The target is a DUF2508 family protein from Enterococcus.

Target sequence: MLNKKNIMGIIQDHQDEIDQLEYELEQARQWCMTESVKSLSNRLSYLRDNQYRYKLQAKAWGLIEKV

Starting nanobody, numbered sequentially along the chain: QVQLVESGGGLVQAGGSLRLSCAASGRTSGINSMGWFRQAPGKEREIVGAILFITRLLYYADSVRGRVTISRDYAQNTVYLQMNSLKPEDTAVYYCAARVLVRISGSSEYEPYEYWGQGTQVTVSS

The two are predicted to dock like this:
């Protein structure tokens, strides 16, 4: 259940996954793996959108000032 | 601190097969990729192949594609390199390497392979 006690952890969990996938995306780029780059880019976009929505809620609850 | 130990090297006839193992120990939870590299006398070290730990994406260099397979044993933190149809040109010291994720918030900066094993000799005779 999403609440003031857990939302910042969820945001950080998303950030950790984003960071890991960004590493692997850059490696796939260096290896010229075009289809994998496309797939990973889409997955990252989805993760970033989800994290953004959690940040909006955290701002609404007064836990952060900017998204 | 990550320690890598390769094993499985040796002498083999052309057309033969070998399986190399790389056991990782220490603070392994941060490892983001492991790869195999080789260096023949008088030549620069070159990548043989690698596995990315989160996506499980596998890369193989063109010179070995179709002849090698990388696999991972998650329970033992071990990565394998199966080499088939070996050629004298495959003669080299083979190194296992690992890359640990460095936290890079809002950055596209990427780290090279930081940890290396001592290497294992593979010799392919004709």
């Amino acid at each position: 259940m999403l609440n003031k006690k857990n939302i910042m952890g969820i945001i950080q969990d998303h950030q950790d996954e984003i960071d890991q996938l960004e590493y692997e995306l850059e490696q796939a780029r260096q290896w010229c793996m075009t289809e994998s780059v496309k797939s990973l880019s889409n997955r990252l976009s989805y993760l970033r959108d989800n994290q953004y929505r959690y940040k909006l809620q955290a701002k609404a609850w007064g836990l952060i000032e900017k998204v | 601190q990550v320690q890598l130990v390769e094993s499985g090297g040796g002498l083999v006839q052309a057309g033969g097969s070998l399986r190399l193992s790389c056991a990782a120990s220490g603070r392994t939870s941060g490892i983001n990729s492991m790869g195999w590299f080789r260096q023949a006398p008088g030549k620069e070290r070159e990548i043989v192949g690698a596995i990315l730990f989160i996506t499980r994406l596998l890369y193989y260099a063109d010179s070995v594609r179709g002849r090698v397979t990388i696999s991972r044993d998650y329970a033992q933190n071990t990565v394998y390199l199966q080499m088939n149809s070996l050629k004298p040109e495959d003669t080299a010291v083979y190194y296992c390497a690992a890359r640990v994720l460095v936290r890079i918030s809002g950055s596209s900066e990427y780290e090279p392979y930081e940890y290396w094993g001592q290497g294992t000799q593979v010799t392919v005779s004709s």

Every structure and binding effect here is a computational prediction, with no experimental measurement behind it.

## Trial 1: V102T

Problem: Does V102T, in the binder's CDR3, help or harm predicted binding?

Solution: Neither, really. The backbone of Val102 hydrogen-bonds to the target's Tyr23, while Thr102 keeps no lasting contact, so that bond appears dispensable. The starting design remains the template, the best design so far.

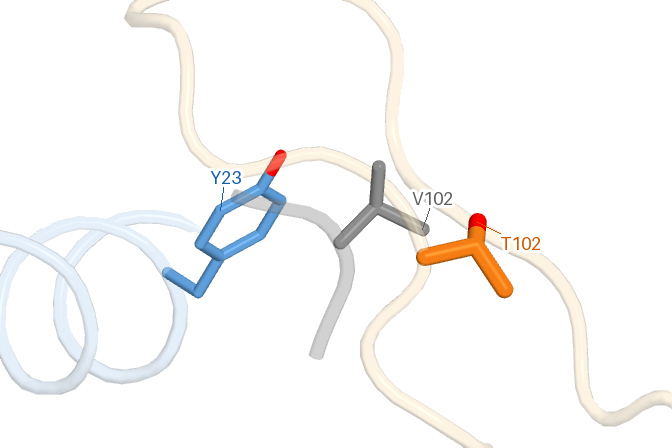
V102T beside Tyr23, with the old side chain gray, the new one orange and target residues blue. The close-ups each come from a single predicted structure, whose polar contacts are dashed; some don't hold up in repeat predictions, and the text doesn't count them.

## Trial 2: A50I and E111V

Problem: Is A50I in CDR2, with E111V in CDR3, a predicted upgrade or downgrade?

Solution: A large downgrade, and neither swap is kept. Ala50 rests against the target's Trp31, and Glu111 only grazes its Tyr23. The variant cannot be placed reliably on the target. Isoleucine may crowd Trp31, but the effects of the swaps cannot be separated.

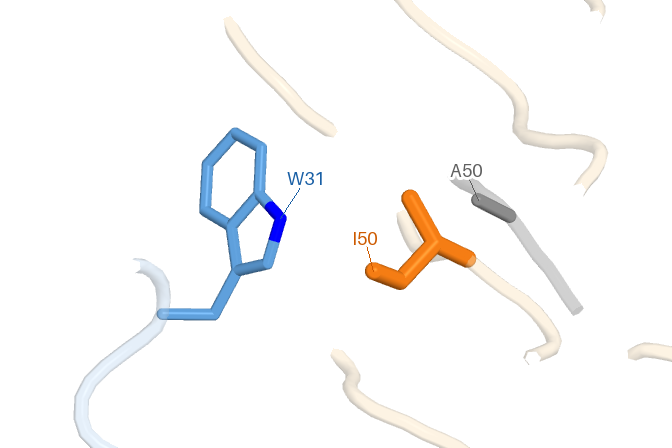
A50I beside the target's Trp31.

## Trial 3: L52V

Problem: Is L52V, in CDR2, bad news for predicted binding?

Solution: Yes, very bad news, so Leu52 stays. Leucine lies against the target's Glu24, Gln27 and Trp31, while the valine variant finds no convincing binding position. The shorter side chain probably cannot fill this stretch of helix surface.

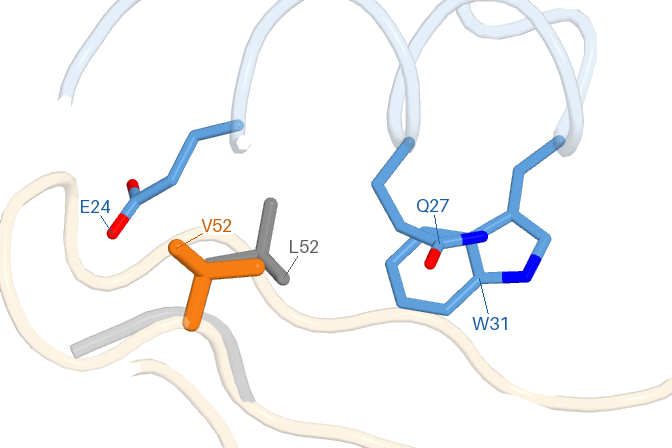
L52V laid onto the earlier design's pose, with the target's Glu24, Gln27 and Trp31.

## Trial 4: T55S and E109R

Problem: Does predicted binding rise after T55S in CDR2 and E109R in CDR3?

Solution: Yes, it rises, and both swaps enter the template. Ser55 keeps threonine's backbone and side-chain hydrogen bonds to the target's Glu24, but no longer presses against Glu24 and Leu40. Binder residue 109 only brushes the target's Tyr23 before and after, and the binder's Val102 loses its bond to Tyr23. Shedding threonine's methyl group may ease the fit, though this trial alone cannot assign credit.

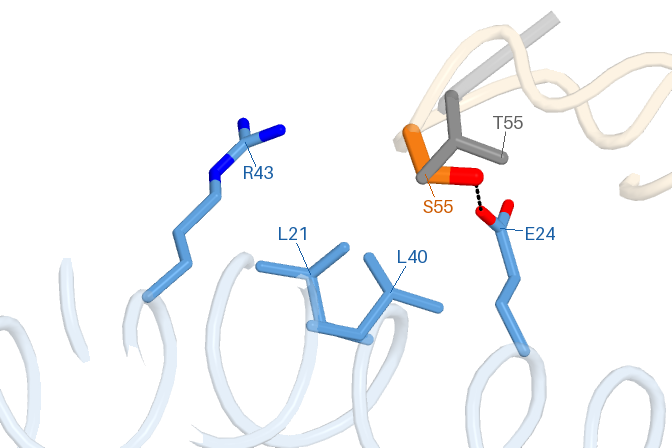
T55S among the target's Leu21, Glu24, Leu40 and Arg43.

## Trial 5: I54L

Problem: Does I54L, in CDR2, help or harm modelled binding?

Solution: Neither, and Ile54 stays. Leucine keeps the backbone hydrogen bond to the target's Glu24 and contact with Gln20 and Leu21, but leans on Glu17 instead of Glu24. The binder's Asn32 gains contact with target Tyr23, while its Leu101 trades Tyr23 for Asp19. These shifts seem to cancel out.

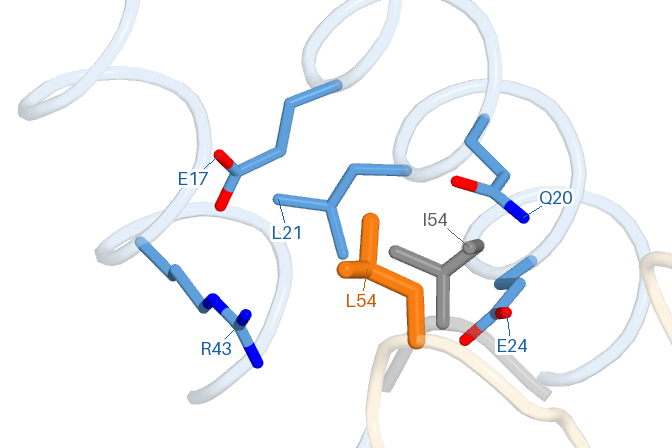
I54L among the target's Glu17, Gln20, Leu21, Glu24 and Arg43.

## Trial 6: F53Y

Problem: For predicted binding, is F53Y in CDR2 an upgrade or a downgrade?

Solution: Neither; it is a sideways move and is not kept. Both residues hydrogen-bond to the target's Glu24 through the backbone, which likely explains why a hydroxyl on the ring adds nothing.

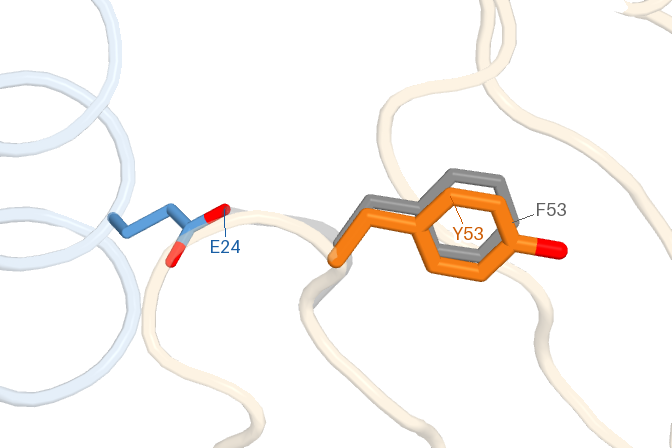
F53Y beside the target's Glu24.

## Trial 7: L57Y

Problem: Is L57Y, in CDR2, bad news for computed binding?

Solution: Yes, it is bad news, and the template keeps leucine. Leu57 sits against the target's Met33 and Ser36. Tyr57 keeps Ser36 and reaches Ser39 and Leu40 but leaves Met33, while the binder's Leu52 loses target Trp31. The larger ring may nudge the loop off this hydrophobic patch.

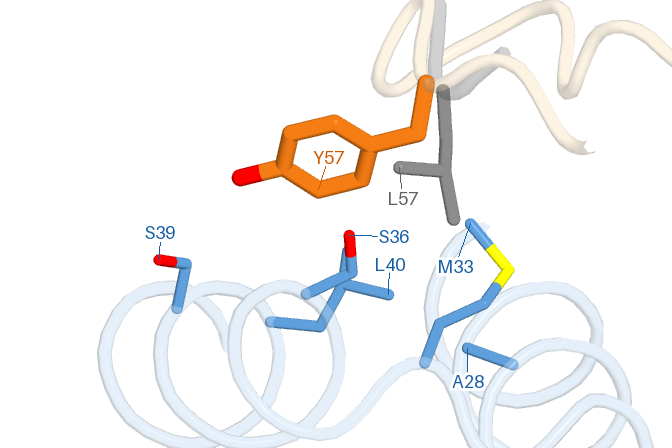
L57Y among the target's Ala28, Met33, Ser36, Ser39 and Leu40.

## Trial 8: L52R and Y59N

Problem: Does predicted binding rise after L52R and Y59N, both in CDR2?

Solution: No, it falls sharply, and both swaps are dropped. Leu52 touches the target's Glu24, Gln27 and Trp31, while Tyr59 covers its Trp31 and Met33. The variant has no dependable docked structure. Putting charged and polar groups around Trp31 plausibly spoils hydrophobic packing, but either swap could be responsible.

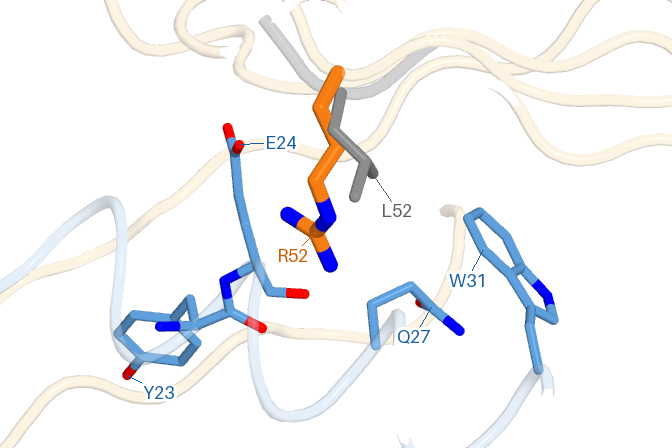
L52R laid onto the earlier design's pose, with the target's Tyr23, Glu24, Gln27 and Trp31.

## Trial 9: R109G

Problem: Does R109G, in CDR3, help or harm predicted binding?

Solution: Neither, so Arg109 stays. Arginine only skims the target's Tyr23, and glycine skims Tyr23 and Glu26. The binder's Glu111 gains packing and a backbone hydrogen bond with Tyr23, to no clear benefit. The arginine side chain seems to contribute little.

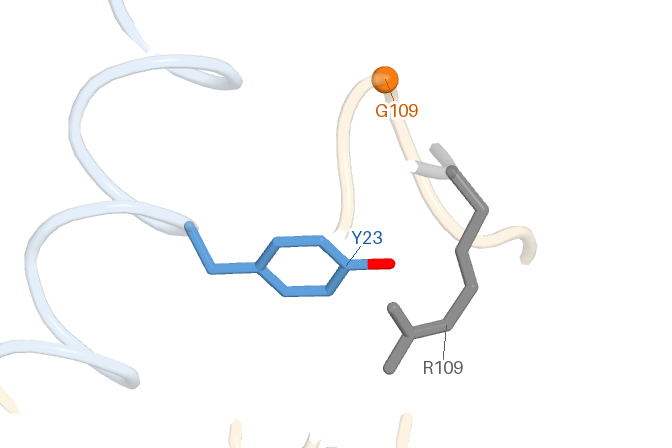
R109G beside the target's Tyr23.

## Trial 10: R109E

Problem: Is R109E, which restores the starting CDR3 residue, a predicted upgrade or downgrade?

Solution: Neither; it is a sideways move, and the template is unchanged. With either charge, the residue makes only glancing contact with the target's Tyr23. Because this variant differs from the start by T55S alone, it points to Ser55 as the source of the gain in trial 4.

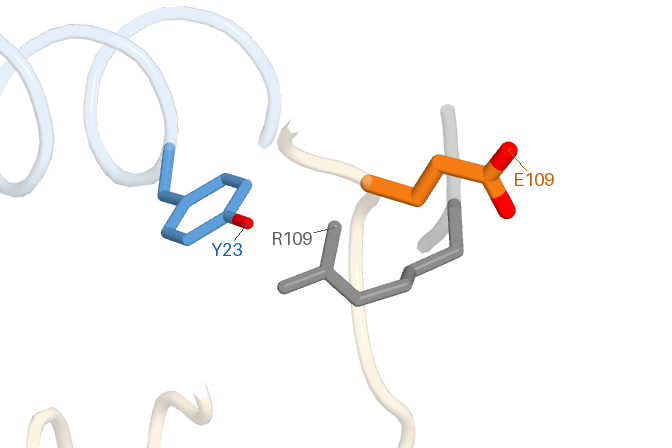
R109E beside the target's Tyr23.

## Trial 11: I54V

Problem: Is I54V, in CDR2, bad news for predicted binding?

Solution: No, it is good news, and Val54 joins the template. Like isoleucine, valine nestles against the target's Gln20, Leu21 and Glu24 and keeps the backbone hydrogen bond to Glu24. The unchanged contacts do not explain the gain. A smaller side chain may simply fit more comfortably than isoleucine or leucine.

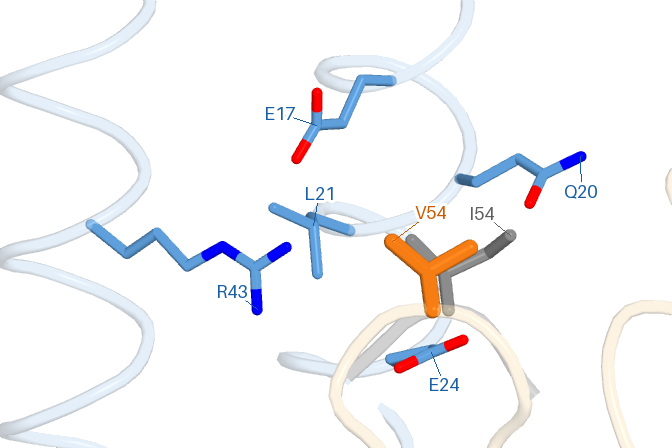
I54V among the target's Glu17, Gln20, Leu21, Glu24 and Arg43.

## Trial 12: V54T and L57W

Problem: Does computed binding rise after V54T and L57W, both in CDR2?

Solution: No, it falls steeply, and neither swap is kept. Val54 meets the target's Gln20, Leu21 and Glu24, and Leu57 meets its Met33 and Ser36. The variant settles into no trustworthy position. Threonine brings a polar group toward Leu21, and tryptophan is even bulkier than the tyrosine of trial 7, so either or both may be at fault.

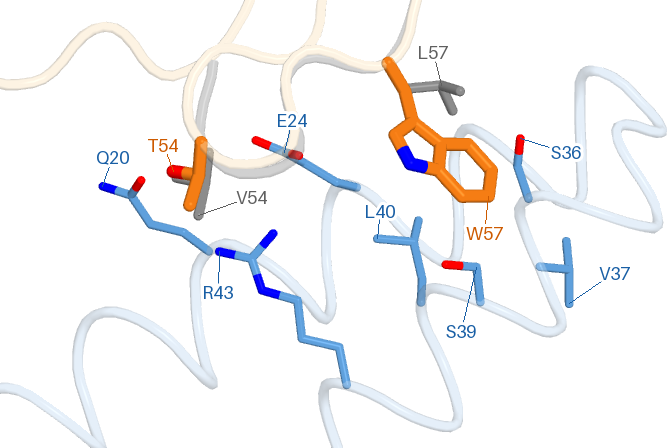
V54T and L57W laid onto the earlier design's pose, with target residues including Gln20, Glu24, Ser36 and Leu40.

## Trial 13: L101M

Problem: Does L101M, in CDR3, help or harm modelled binding?

Solution: Neither, really, and Leu101 stays. Methionine keeps leucine's contacts with the target's Gln20 and Tyr23 and adds Asp19. A nonpolar side chain probably gains little from reaching a charged residue.

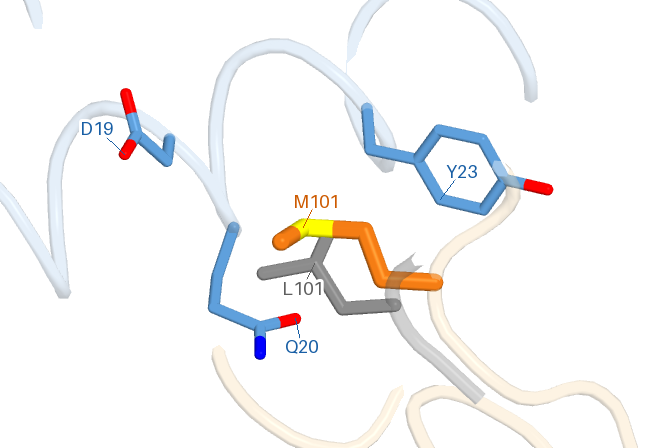
L101M beside the target's Asp19, Gln20 and Tyr23.

## Trial 14: L52F

Problem: For predicted binding, is L52F in CDR2 an upgrade or a downgrade?

Solution: An upgrade, and Phe52 enters the template. The ring keeps leucine's contacts with the target's Glu24, Gln27 and Trp31 and extends to Ala28 and Met33. The binder's Tyr113 now meets target Trp31, its Leu57 trades Met33 for Leu40, and its Asn32 hydrogen-bonds to the backbone of Gln20 instead of to Glu24. Together with the loss from valine, this suggests a site that rewards ample hydrophobic bulk.

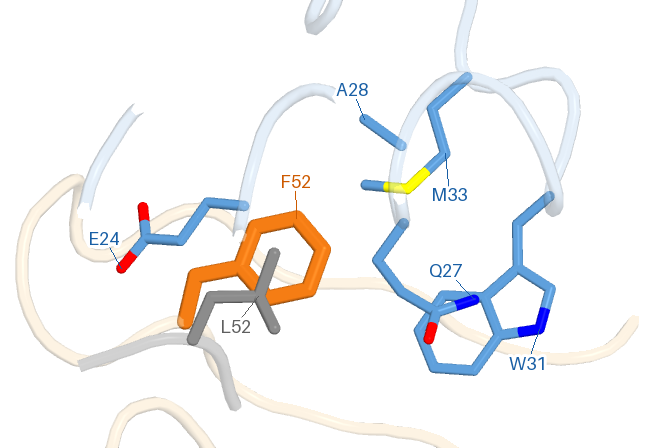
L52F among the target's Glu24, Gln27, Ala28, Trp31 and Met33.

## Trial 15: F53Y

Problem: With Phe52 and Val54 now flanking it in CDR2, is F53Y bad news for predicted binding?

Solution: No, it is neither good nor bad, and Phe53 stays. With either ring, the link to the target's Glu24 is a backbone hydrogen bond, and the new neighbors seem to give the hydroxyl no role.

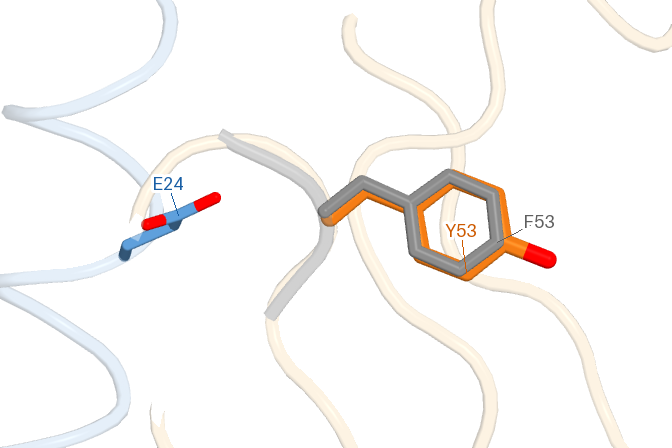
F53Y beside the target's Glu24.

## Trial 16: S55A

Problem: Does predicted binding rise after S55A, in CDR2?

Solution: No, it falls, so Ser55 stays. Alanine keeps the backbone hydrogen bond to the target's Glu24 and touches Leu40, but loses the side-chain bond to Glu24. The binder's Asn32 gains contact with target Glu24, its Val54 gains a backbone bond to Arg43, and its Leu57 loses Ser36. The additions apparently cannot replace a hydroxyl bonded to the glutamate's carboxylate.

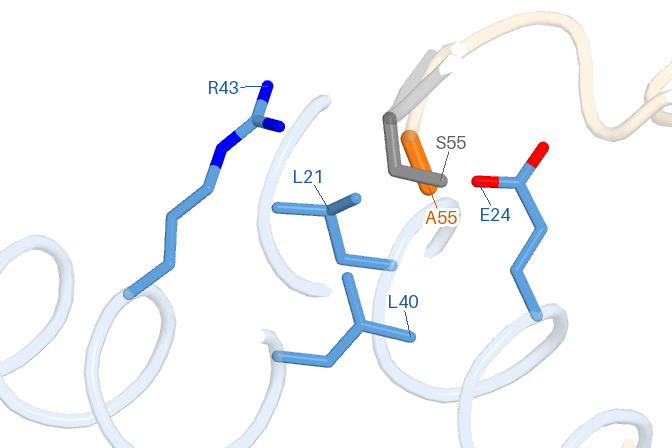
S55A among the target's Leu21, Glu24, Leu40 and Arg43.

## The resulting design

The best design overall carries L52F, I54V, T55S and E109R. It is predicted to bind far better than the start, and its interface is modelled with confidence.

Final sequence: QVQLVESGGGLVQAGGSLRLSCAASGRTSGINSMGWFRQAPGKEREIVGAIFFVSRLLYYADSVRGRVTISRDYAQNTVYLQMNSLKPEDTAVYYCAARVLVRISGSSRYEPYEYWGQGTQVTVSS

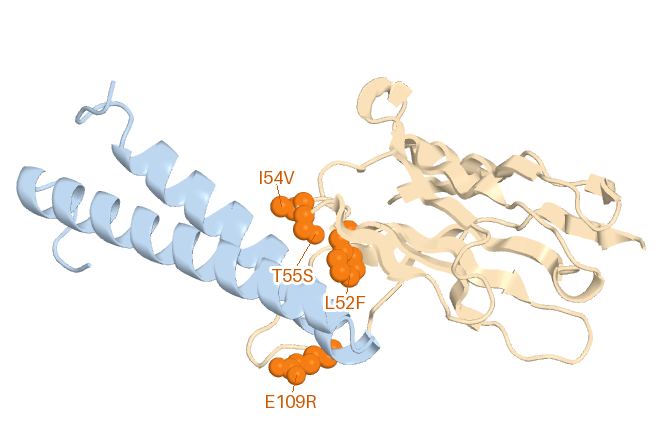
The whole final complex, with the target pale blue, the binder pale orange and the side chains that differ from the start as orange spheres.

## What this target wants

The predictions favor a binder whose CDR2 grips the target's Glu24 through backbone hydrogen bonds from positions 53 to 55, backed by a small hydroxyl side chain at 55. Serine does better there than threonine or alanine. Binder position 54 favors compact, nonpolar valine against target Gln20 and Leu21.

The predictions also favor hydrophobic cover for the target's Trp31 and Met33. Phenylalanine at binder position 52 reaches both, as does Tyr59, while the binder's Ile47, Ala50 and Tyr113 surround Trp31. Position 57 does best with leucine among the residues tried.

CDR3 adds support, with Arg99 hydrogen-bonding to target Gln27 and Leu101 lying against Gln20 and Tyr23. The swaps tried singly at binder positions 53, 101, 102 and 109 make little predicted difference.

The predictions argue against shrinking binder position 52, removing the hydroxyl at 55 or placing a large ring at 57. They also disfavor A50I with E111V, L52R with Y59N, and V54T with L57W, though these are judged only as pairs.